Start with a histidine. It sits in a strand on the binding face of the target, a sugar-binding protein from Gammaproteobacteria (the sequence shown may be only one of its domains). Its ring is aromatic yet polar, so a partner can stack against it, bond to it, or do both. Around it the strands and loops offer greasy side chains, mostly isoleucine, leucine and methionine, broken up by polar and charged ones. A binder here has to satisfy both kinds of neighbor.

The target sequence: MTNPPTATRPITPENCRYYMTYTGIQLPLKLVNELEPGAISNRNTYFLAEYDDAGRVTLCQKVVYGEIELEHRYHYHDNGNLKRAEILNAENETHVMQYTEQGRMIAI

The binder is a nanobody, a single antibody domain that reaches its target mainly through three loops, CDR1, CDR2 and CDR3. The starting design: QVQLQESGGGLVQAGGSLRLSCAVSGITSGFLAMYWYRQAPGKQRELVAIIYGDGSTDYADSAKGRFTISRDNTKNTVYLQMDNLKPEDTAVYYCNALLPASSYWGQGTQVTVSS

Predicted complex (target, then binder):
Amino acid sequence: MTNPPTATRPITPENCRYYMTYTGIQLPLKLVNELEPGAISNRNTYFLAEYDDAGRVTLCQKVVYGEIELEHRYHYHDNGNLKRAEILNAENETHVMQYTEQGRMIAI
Amino acid sequence: QVQLQESGGGLVQAGGSLRLSCAVSGITSGFLAMYWYRQAPGKQRELVAIIYGDGSTDYADSAKGRFTISRDNTKNTVYLQMDNLKPEDTAVYYCNALLPASSYWGQGTQVTVSS
């Protein structure tokens, strides 16, 4: 079983939180049903998230059978609004979504 | 289970119009964005138009003013209205759906614009 391409940024246990799933179609993903780290060993599918010092999610990974199936990376404007989401799937297809400081989608 | 099926392609004379459809099946929630891409022989696949989940749209420079992306939420179908077609619009057109935790491609539909 090969591990799909992961983000280049390492994740440490102190900065990681785990979730059963997400809700809605908003970005950043709204992760729900937080799991204790010990609970993930019994699950086929879970979400892993890393946060910055301001408590904003910067990395979200969907893990299926120990493999990263899809990854979101988030970057924020100084005002805290989402600036950029980079969405990478297991086939290395990348989608980029960008926003103004006011939250308006930016043209390609 | 999610499937995208493009239709509406064909042969049209320069200056004509076509309406492409992308029917999405197997989905029970919304999408983050839907895209139309095209690929001409010997060229890289290029983006044509985007419609986002909030209904906002964007277009590549080559499509602005001539093409319109839209959707019918009741049918989970996205359209590309293509007006004032030119021979350089000849390509296979693909739709692509981005969901929060997955993405999917259609098989493509051929558009051929004769002079």

Residues are numbered sequentially along each chain, not by an antibody scheme. The histidine is target His95. In the starting design, binder Tyr35 (CDR1) and Leu98 (CDR3) both pack against it. Leu32 in CDR1 covers target Leu27 and Met97. In CDR2, Tyr52 lies on Met97 and Met105, while Ile50 and Asp58 meet the loop at Ala107 and Ile108. In CDR3, Pro100 and Ala101 sit against Tyr22, Ser103 hydrogen-bonds to Asn89, and Trp105, just past the loop, reaches Glu93. Structures and binding effects alike come from a structure prediction model and its scoring of the interface; none of this is measured.

The first design combines three swaps, Tyr35Asn/Pro100Ile/Ser102Glu. Tyr35 packs on target His95. Pro100 packs on Tyr22 and Ile25, and its backbone hydrogen-bonds to His72. Ser102 only comes near Leu70. For this binder, the triple swap is predicted to hinder binding, and by a large margin, so the starting design remains the best so far. The model gives no reliable placement for the new side chains. One plausible factor is the charge that Ser102Glu puts near a greasy leucine, but the three swaps cannot be separated here.

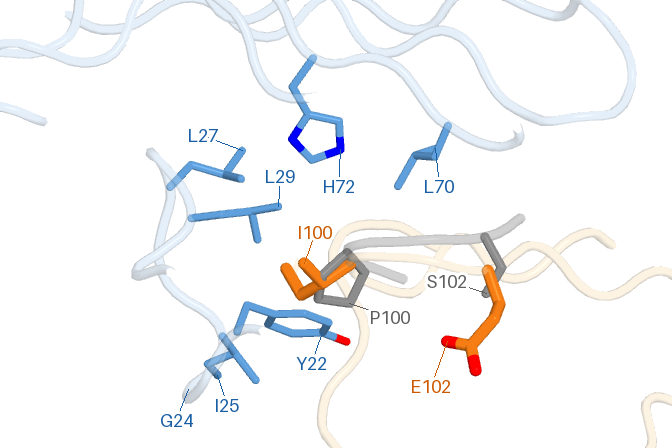
Pro100Ile and Ser102Glu near target Tyr22, Gly24, Ile25, Leu27, Leu29, Leu70 and His72, with the old side chains gray, the new ones orange and the target's residues blue. Throughout, dashed lines are the polar contacts of just the one model drawn; the text goes by what most predictions agree on, which may be fewer bonds.

The next design is a single swap in CDR1, Gly30Asp. Glycine has no side chain, and here it just grazes target Ile25. Swap, Gly30Asp; predicted binding, about unchanged relative to the best design so far. The swap is not carried forward. Asp30 does pack on Ile25, but a charged group probably gains little from a purely greasy neighbor.

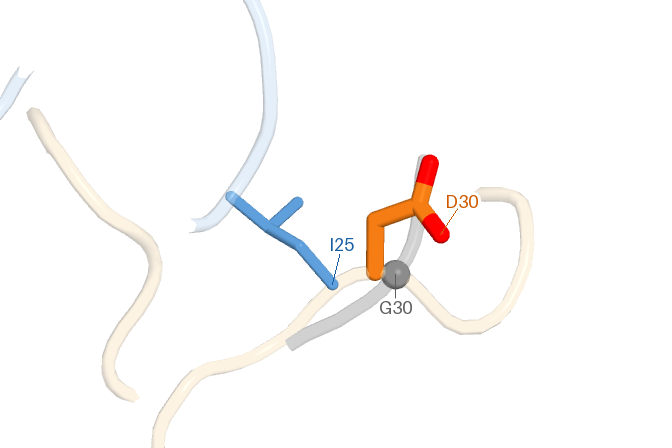
Gly30Asp beside target Ile25.

Now Tyr35Asn is made alone. Tyr35 lays its aromatic ring on target His95. Binding of this binder to the target, given Tyr35Asn, is predicted to drop, and the best design stays as it is. No trustworthy pose comes back for Asn35. The likely reason is that a small amide cannot replace the packing of an aromatic ring.

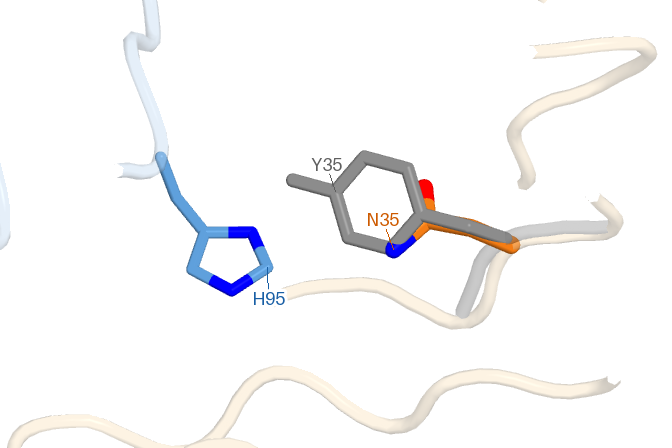
Tyr35Asn near target His95, with the variant laid onto the earlier design's pose.

Another triple follows: Tyr52Phe/Ser56Gly/Ala101Asp. Tyr52 packs on target Met97 and Met105, Ser56 hardly reaches Met105, and Ala101 rests on Tyr22. If these three swaps are applied to the binder, binding is expected to go up. This becomes the best design so far, and all three are carried forward. Phe52 keeps both methionines, and Gly56 has no lasting contact. Asp101 changes most: it hydrogen-bonds to Tyr22, packs on Tyr22, Phe47 and Lys62, and forms a salt bridge with Lys62, to which its backbone also hydrogen-bonds. Pro100 now touches Leu29 too. Opposite charges meeting at Lys62 are a natural explanation, though the swaps came together and the credit stays shared.

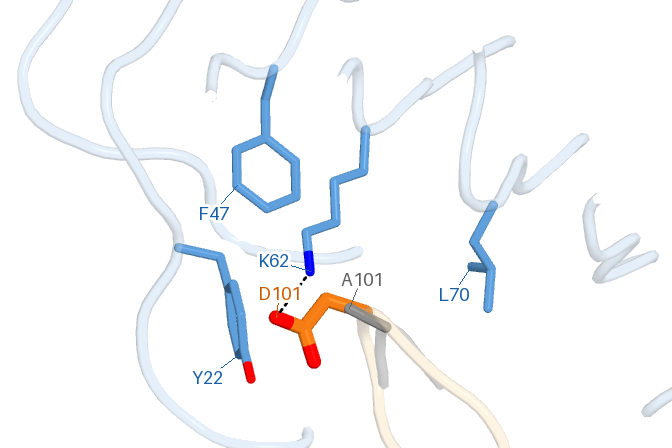
Ala101Asp near target Tyr22, Phe47, Lys62 and Leu70.

Ser103Trp comes next, in CDR3. Ser103 is small and hydrogen-bonds to target Asn89. For the Ser103Trp variant, the predicted binding affinity declines, and the best design is kept. Trp103 spreads over Leu70, Ile87, Asn89 and Glu93, but the hydrogen bond to Asn89 is gone and Trp105 no longer packs on Glu93. Greater surface contact probably fails to repay what the bulky ring displaces.

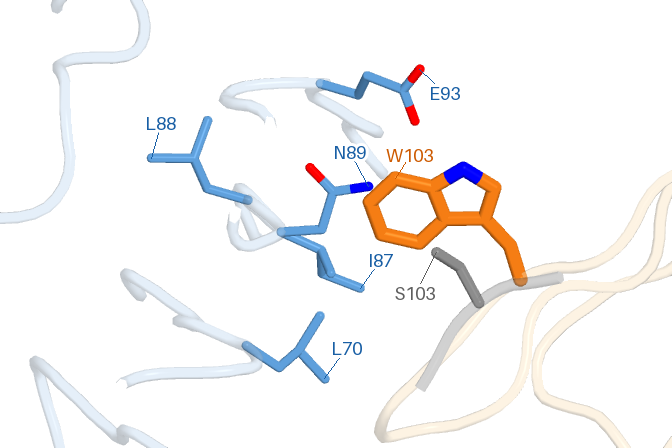
Ser103Trp near target Leu70, Ile87, Leu88, Asn89 and Glu93.

The next design trims three side chains at once, Leu32Val/Tyr35Phe/Leu98Val. In the current best, Leu32 packs on target Ile25 and Leu27, Tyr35 on His95, and Leu98 on Ile87 and His95. For this binder, the combination is predicted to hinder binding severely, so none of it is kept. The modelled pose is too uncertain to read contacts from. Each swap removes some size or a hydroxyl, which may loosen the packing, but the design cannot say which loss matters.

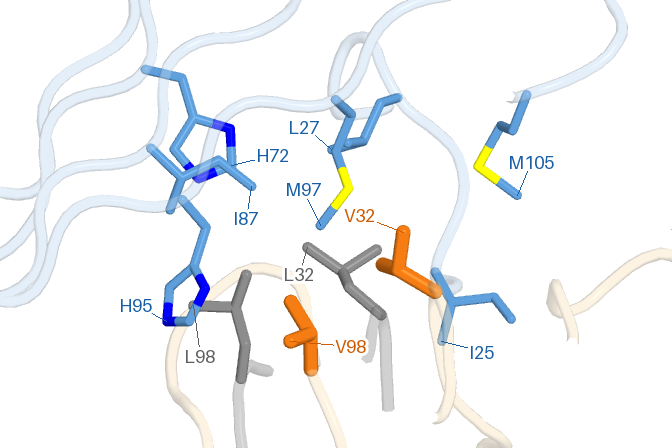
Leu32Val and Leu98Val near target Ile25, Leu27, His72, Ile87, His95, Met97 and Met105.

Back to position 103, this time with Ser103Arg. The serine still holds its hydrogen bond to target Asn89. Swap, Ser103Arg; predicted binding, far weaker relative to the best design so far, which therefore stands. The model finds no dependable position for Arg103. Glu93 is close by, so charge alone would not predict this. Size is the likelier problem, since arginine, like tryptophan, is much larger than serine.

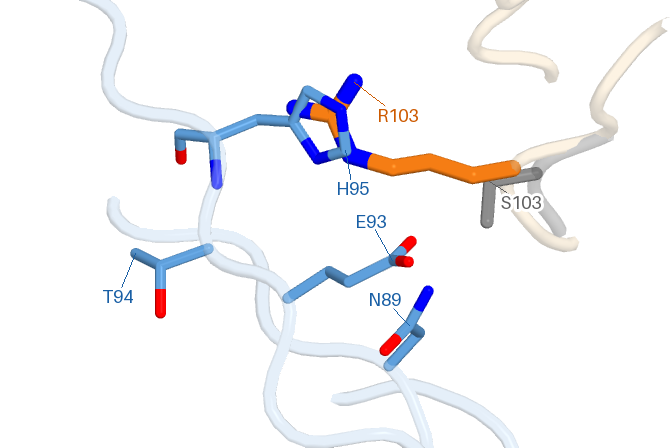
Ser103Arg near target Asn89, Glu93, Thr94 and His95, with the variant laid onto the earlier design's pose.

One residue earlier, the swap is Ser102Trp. Ser102 makes only slight contact with target Leu70. Binding of this binder to the target, given Ser102Trp, is predicted to drop, and the swap is dropped too. Trp102 packs on Asn89, Ala90 and Glu91, and Ser103 gains a hydrogen bond to Glu93. Yet Tyr35 loses His95, Leu98 loses Ile87, and Asp58 loses its hydrogen bond to the backbone of Ile108. The large ring seems to win its own contacts at the expense of others.

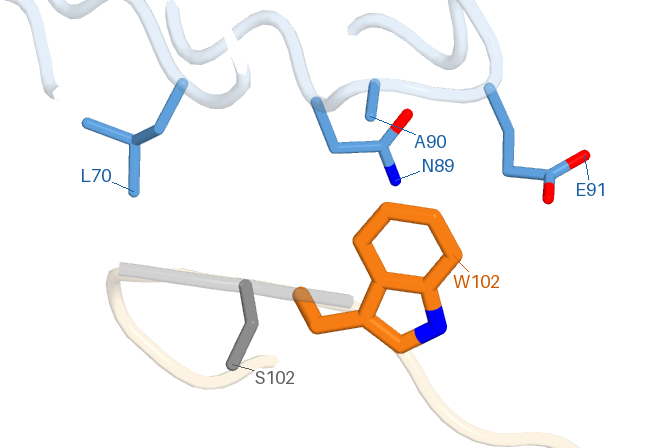
Ser102Trp near target Leu70, Asn89, Ala90 and Glu91.

In CDR2, the swap is Phe52Ile. Phe52 packs on target Met97 and Met105. If Phe52Ile is applied to the binder, binding is expected to stay about flat, and phenylalanine is retained. Ile52 keeps Met105 but not Met97. One greasy side chain replaces another, which may be why so little changes.

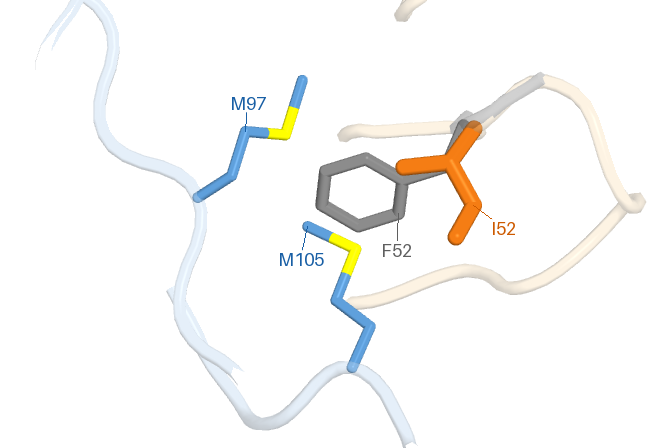
Phe52Ile near target Met97 and Met105.

Tyr35Asn returns, now in the improved background. Tyr35 still packs on target His95. For the Tyr35Asn variant, the predicted affinity declines steeply, and Tyr35 stays. Asn35 settles on no target residue. Ser103 gains a hydrogen bond to Glu93, but Asp58 loses its bond to the backbone of Ile108, Leu98 loses Ile87, and Asp101 loses Phe47. As before, the missing aromatic packing is the likely cause.

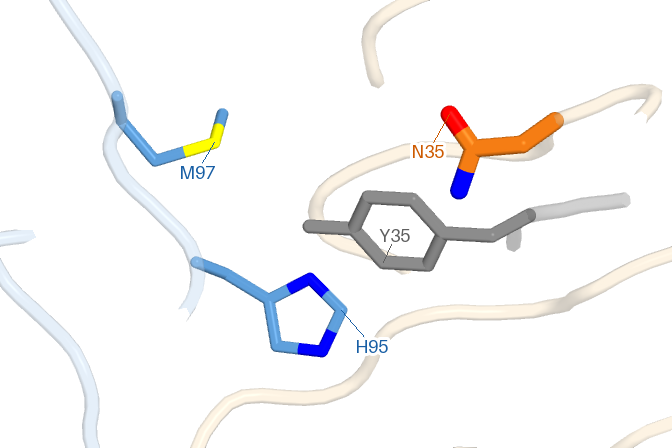
Tyr35Asn near target His95 and Met97.

Position 52 again, with Phe52Tyr, which restores the starting residue. Phe52 lies on target Met97 and Met105. For this binder, Phe52Tyr is predicted to help binding, and it is carried forward into a new best design. Tyr52 is seen packing only on Met105 here, so the contacts do not explain the gain. The added hydroxyl may suit a partly polar setting, but that is a guess.

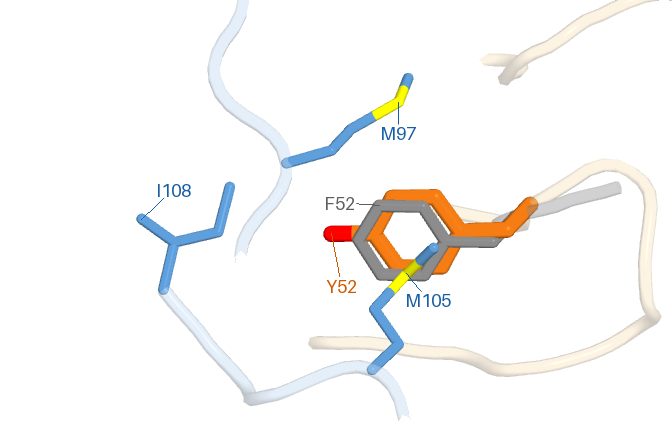
Phe52Tyr near target Met97, Met105 and Ile108.

A CDR1 triple comes next: Ser29Met/Gly30Phe/Tyr35His. Ser29 hydrogen-bonds to target Tyr22, Gly30 grazes Ile25, and Tyr35 packs on His95. Swaps, Ser29Met/Gly30Phe/Tyr35His; predicted binding, far weaker relative to the best design so far, which is left alone. No firm placement emerges for any of the three. Methionine cannot make the serine's side-chain hydrogen bond, which may contribute, but the swaps are not separated.

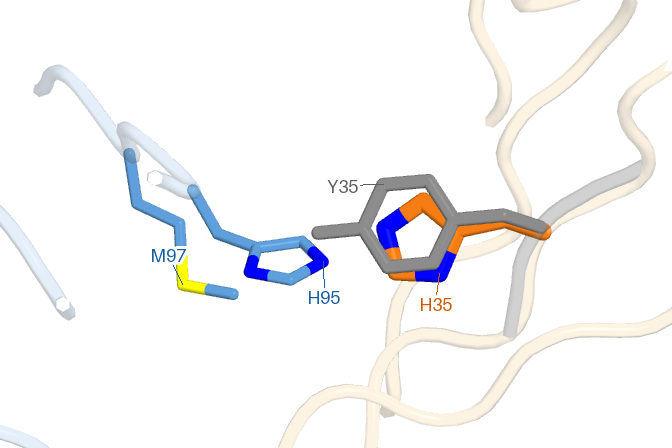
Tyr35His near target His95 and Met97, with the variant laid onto the earlier design's pose.

In CDR3, the swap is Leu98Tyr. Leu98 packs on target Ile87 and His95. Binding of this binder to the target, given Leu98Tyr, is predicted to drop sharply, so leucine remains. The model cannot place Tyr98 with confidence. A longer, partly polar ring probably does not fit where a compact greasy side chain did.

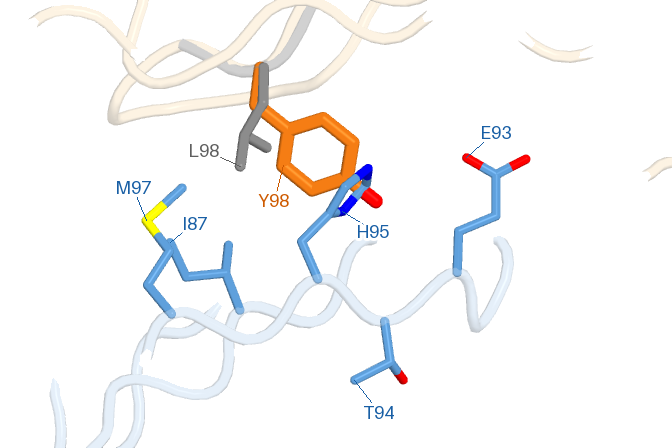
Leu98Tyr near target Ile87, Glu93, Thr94, His95 and Met97, with the variant laid onto the earlier design's pose.

Position 35 is tried with Tyr35Thr. Tyr35 has its usual partner, target His95. If Tyr35Thr is applied to the binder, binding is expected to go down a great deal, and the best design is unchanged. Thr35 only brushes His95. Binder Arg45 gains a salt bridge with Glu93, which evidently does not compensate in the model. Threonine, like asparagine, is small and lacks a ring.

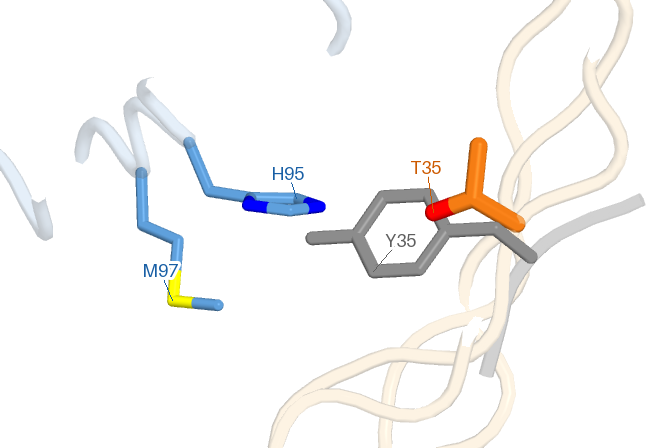
Tyr35Thr near target His95 and Met97.

Leu32Val now stands alone. Leu32 packs on target Ile25 and Leu27. For the Leu32Val variant, the predicted affinity holds roughly steady, and leucine is kept. Val32 makes only light contact with Ile25, Leu27 and Met97. It is still greasy, which may be enough.

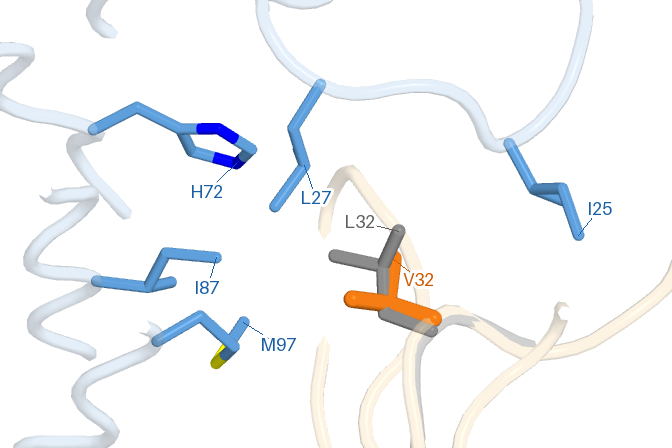
Leu32Val near target Ile25, Leu27, His72, Ile87 and Met97.

Gly30Asp gets a second look in the current background. Gly30 still grazes target Ile25. For this binder, Gly30Asp is now predicted to help binding, and it is carried forward as part of a new best design. Asp30 packs on Ile25, just as it did in the starting background, where the swap was neutral. The listed contacts do not explain the difference; the surrounding swaps may matter.

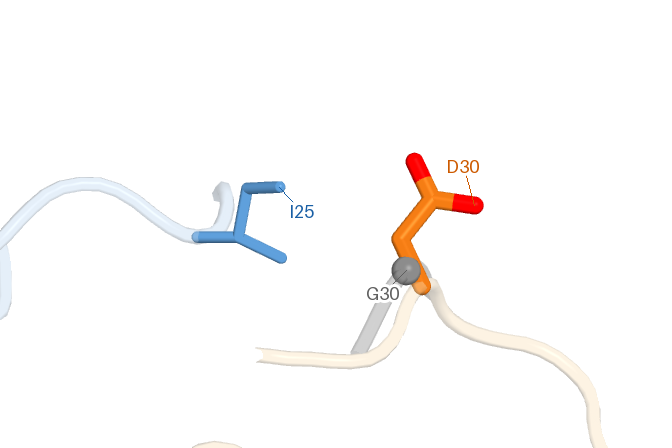
Gly30Asp beside target Ile25.

The next swap is Leu32Phe. Leu32 packs on target Ile25 and Leu27. Swap, Leu32Phe; predicted binding, far weaker relative to the best design so far, so Leu32 stays. Phe32 touches more of the target: Ile25, Leu27, Ile87 and Met97. The contacts therefore do not explain the loss, though the ring's extra bulk may strain its surroundings.

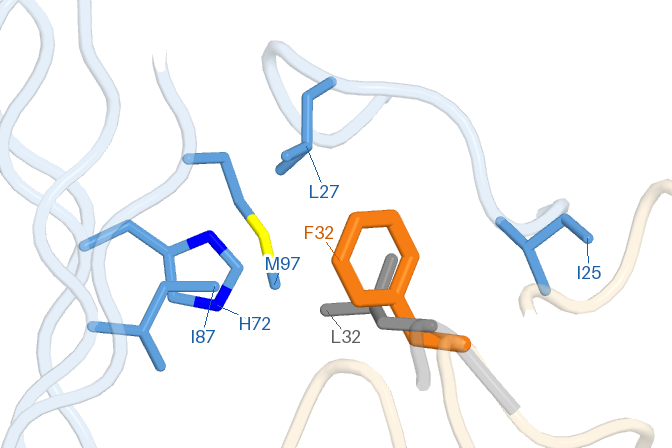
Leu32Phe near target Ile25, Leu27, His72, Ile87 and Met97.

The best design overall is the one with Gly30Asp, Ser56Gly and Ala101Asp relative to the start, with Tyr52 back in place. It is predicted to bind far better than the starting design, with a confidently modelled interface. Its sequence: QVQLQESGGGLVQAGGSLRLSCAVSGITSDFLAMYWYRQAPGKQRELVAIIYGDGGTDYADSAKGRFTISRDNTKNTVYLQMDNLKPEDTAVYYCNALLPDSSYWGQGTQVTVSS

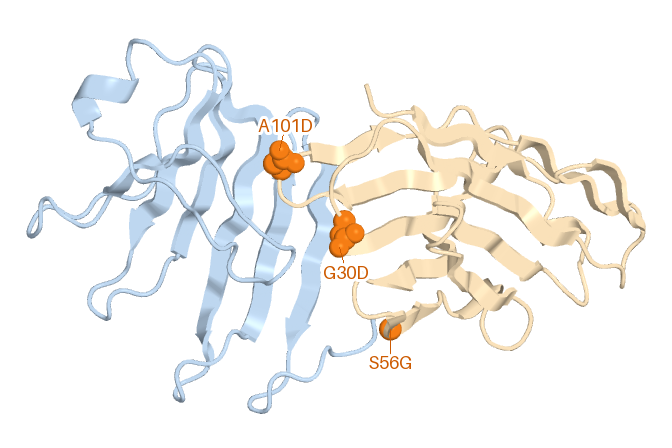
The whole final complex, with the target pale blue, the binder pale orange, and the side chains that differ from the start shown as orange spheres.

So what does this target want from a binder? Around His95, the predictions favor tyrosine at 35: asparagine and threonine each lose heavily in the improved background, while phenylalanine and histidine appear only in combinations. They favor leucine at 98, where tyrosine fails and valine is untested alone. At 32 they favor a modest greasy side chain, leucine or valine, but not phenylalanine. At 52, facing the methionines, tyrosine is preferred to phenylalanine. At 101, an acid that can pair with Lys62 looks attractive, though its gain came alongside Ser56Gly and was never isolated. Aspartate at 30 helps in the later background only.

Elsewhere the predictions favor restraint. Serine at 103 keeps its bond to Asn89, and tryptophan and arginine both cost binding. Serine at 102 is better left small than turned into tryptophan. Pro100 and Ser29 were changed only in failing combinations, so their importance is plausible but unproven. The broad warning is against bulk that gains contacts of its own while disturbing its neighbors: more contact is not always better predicted binding.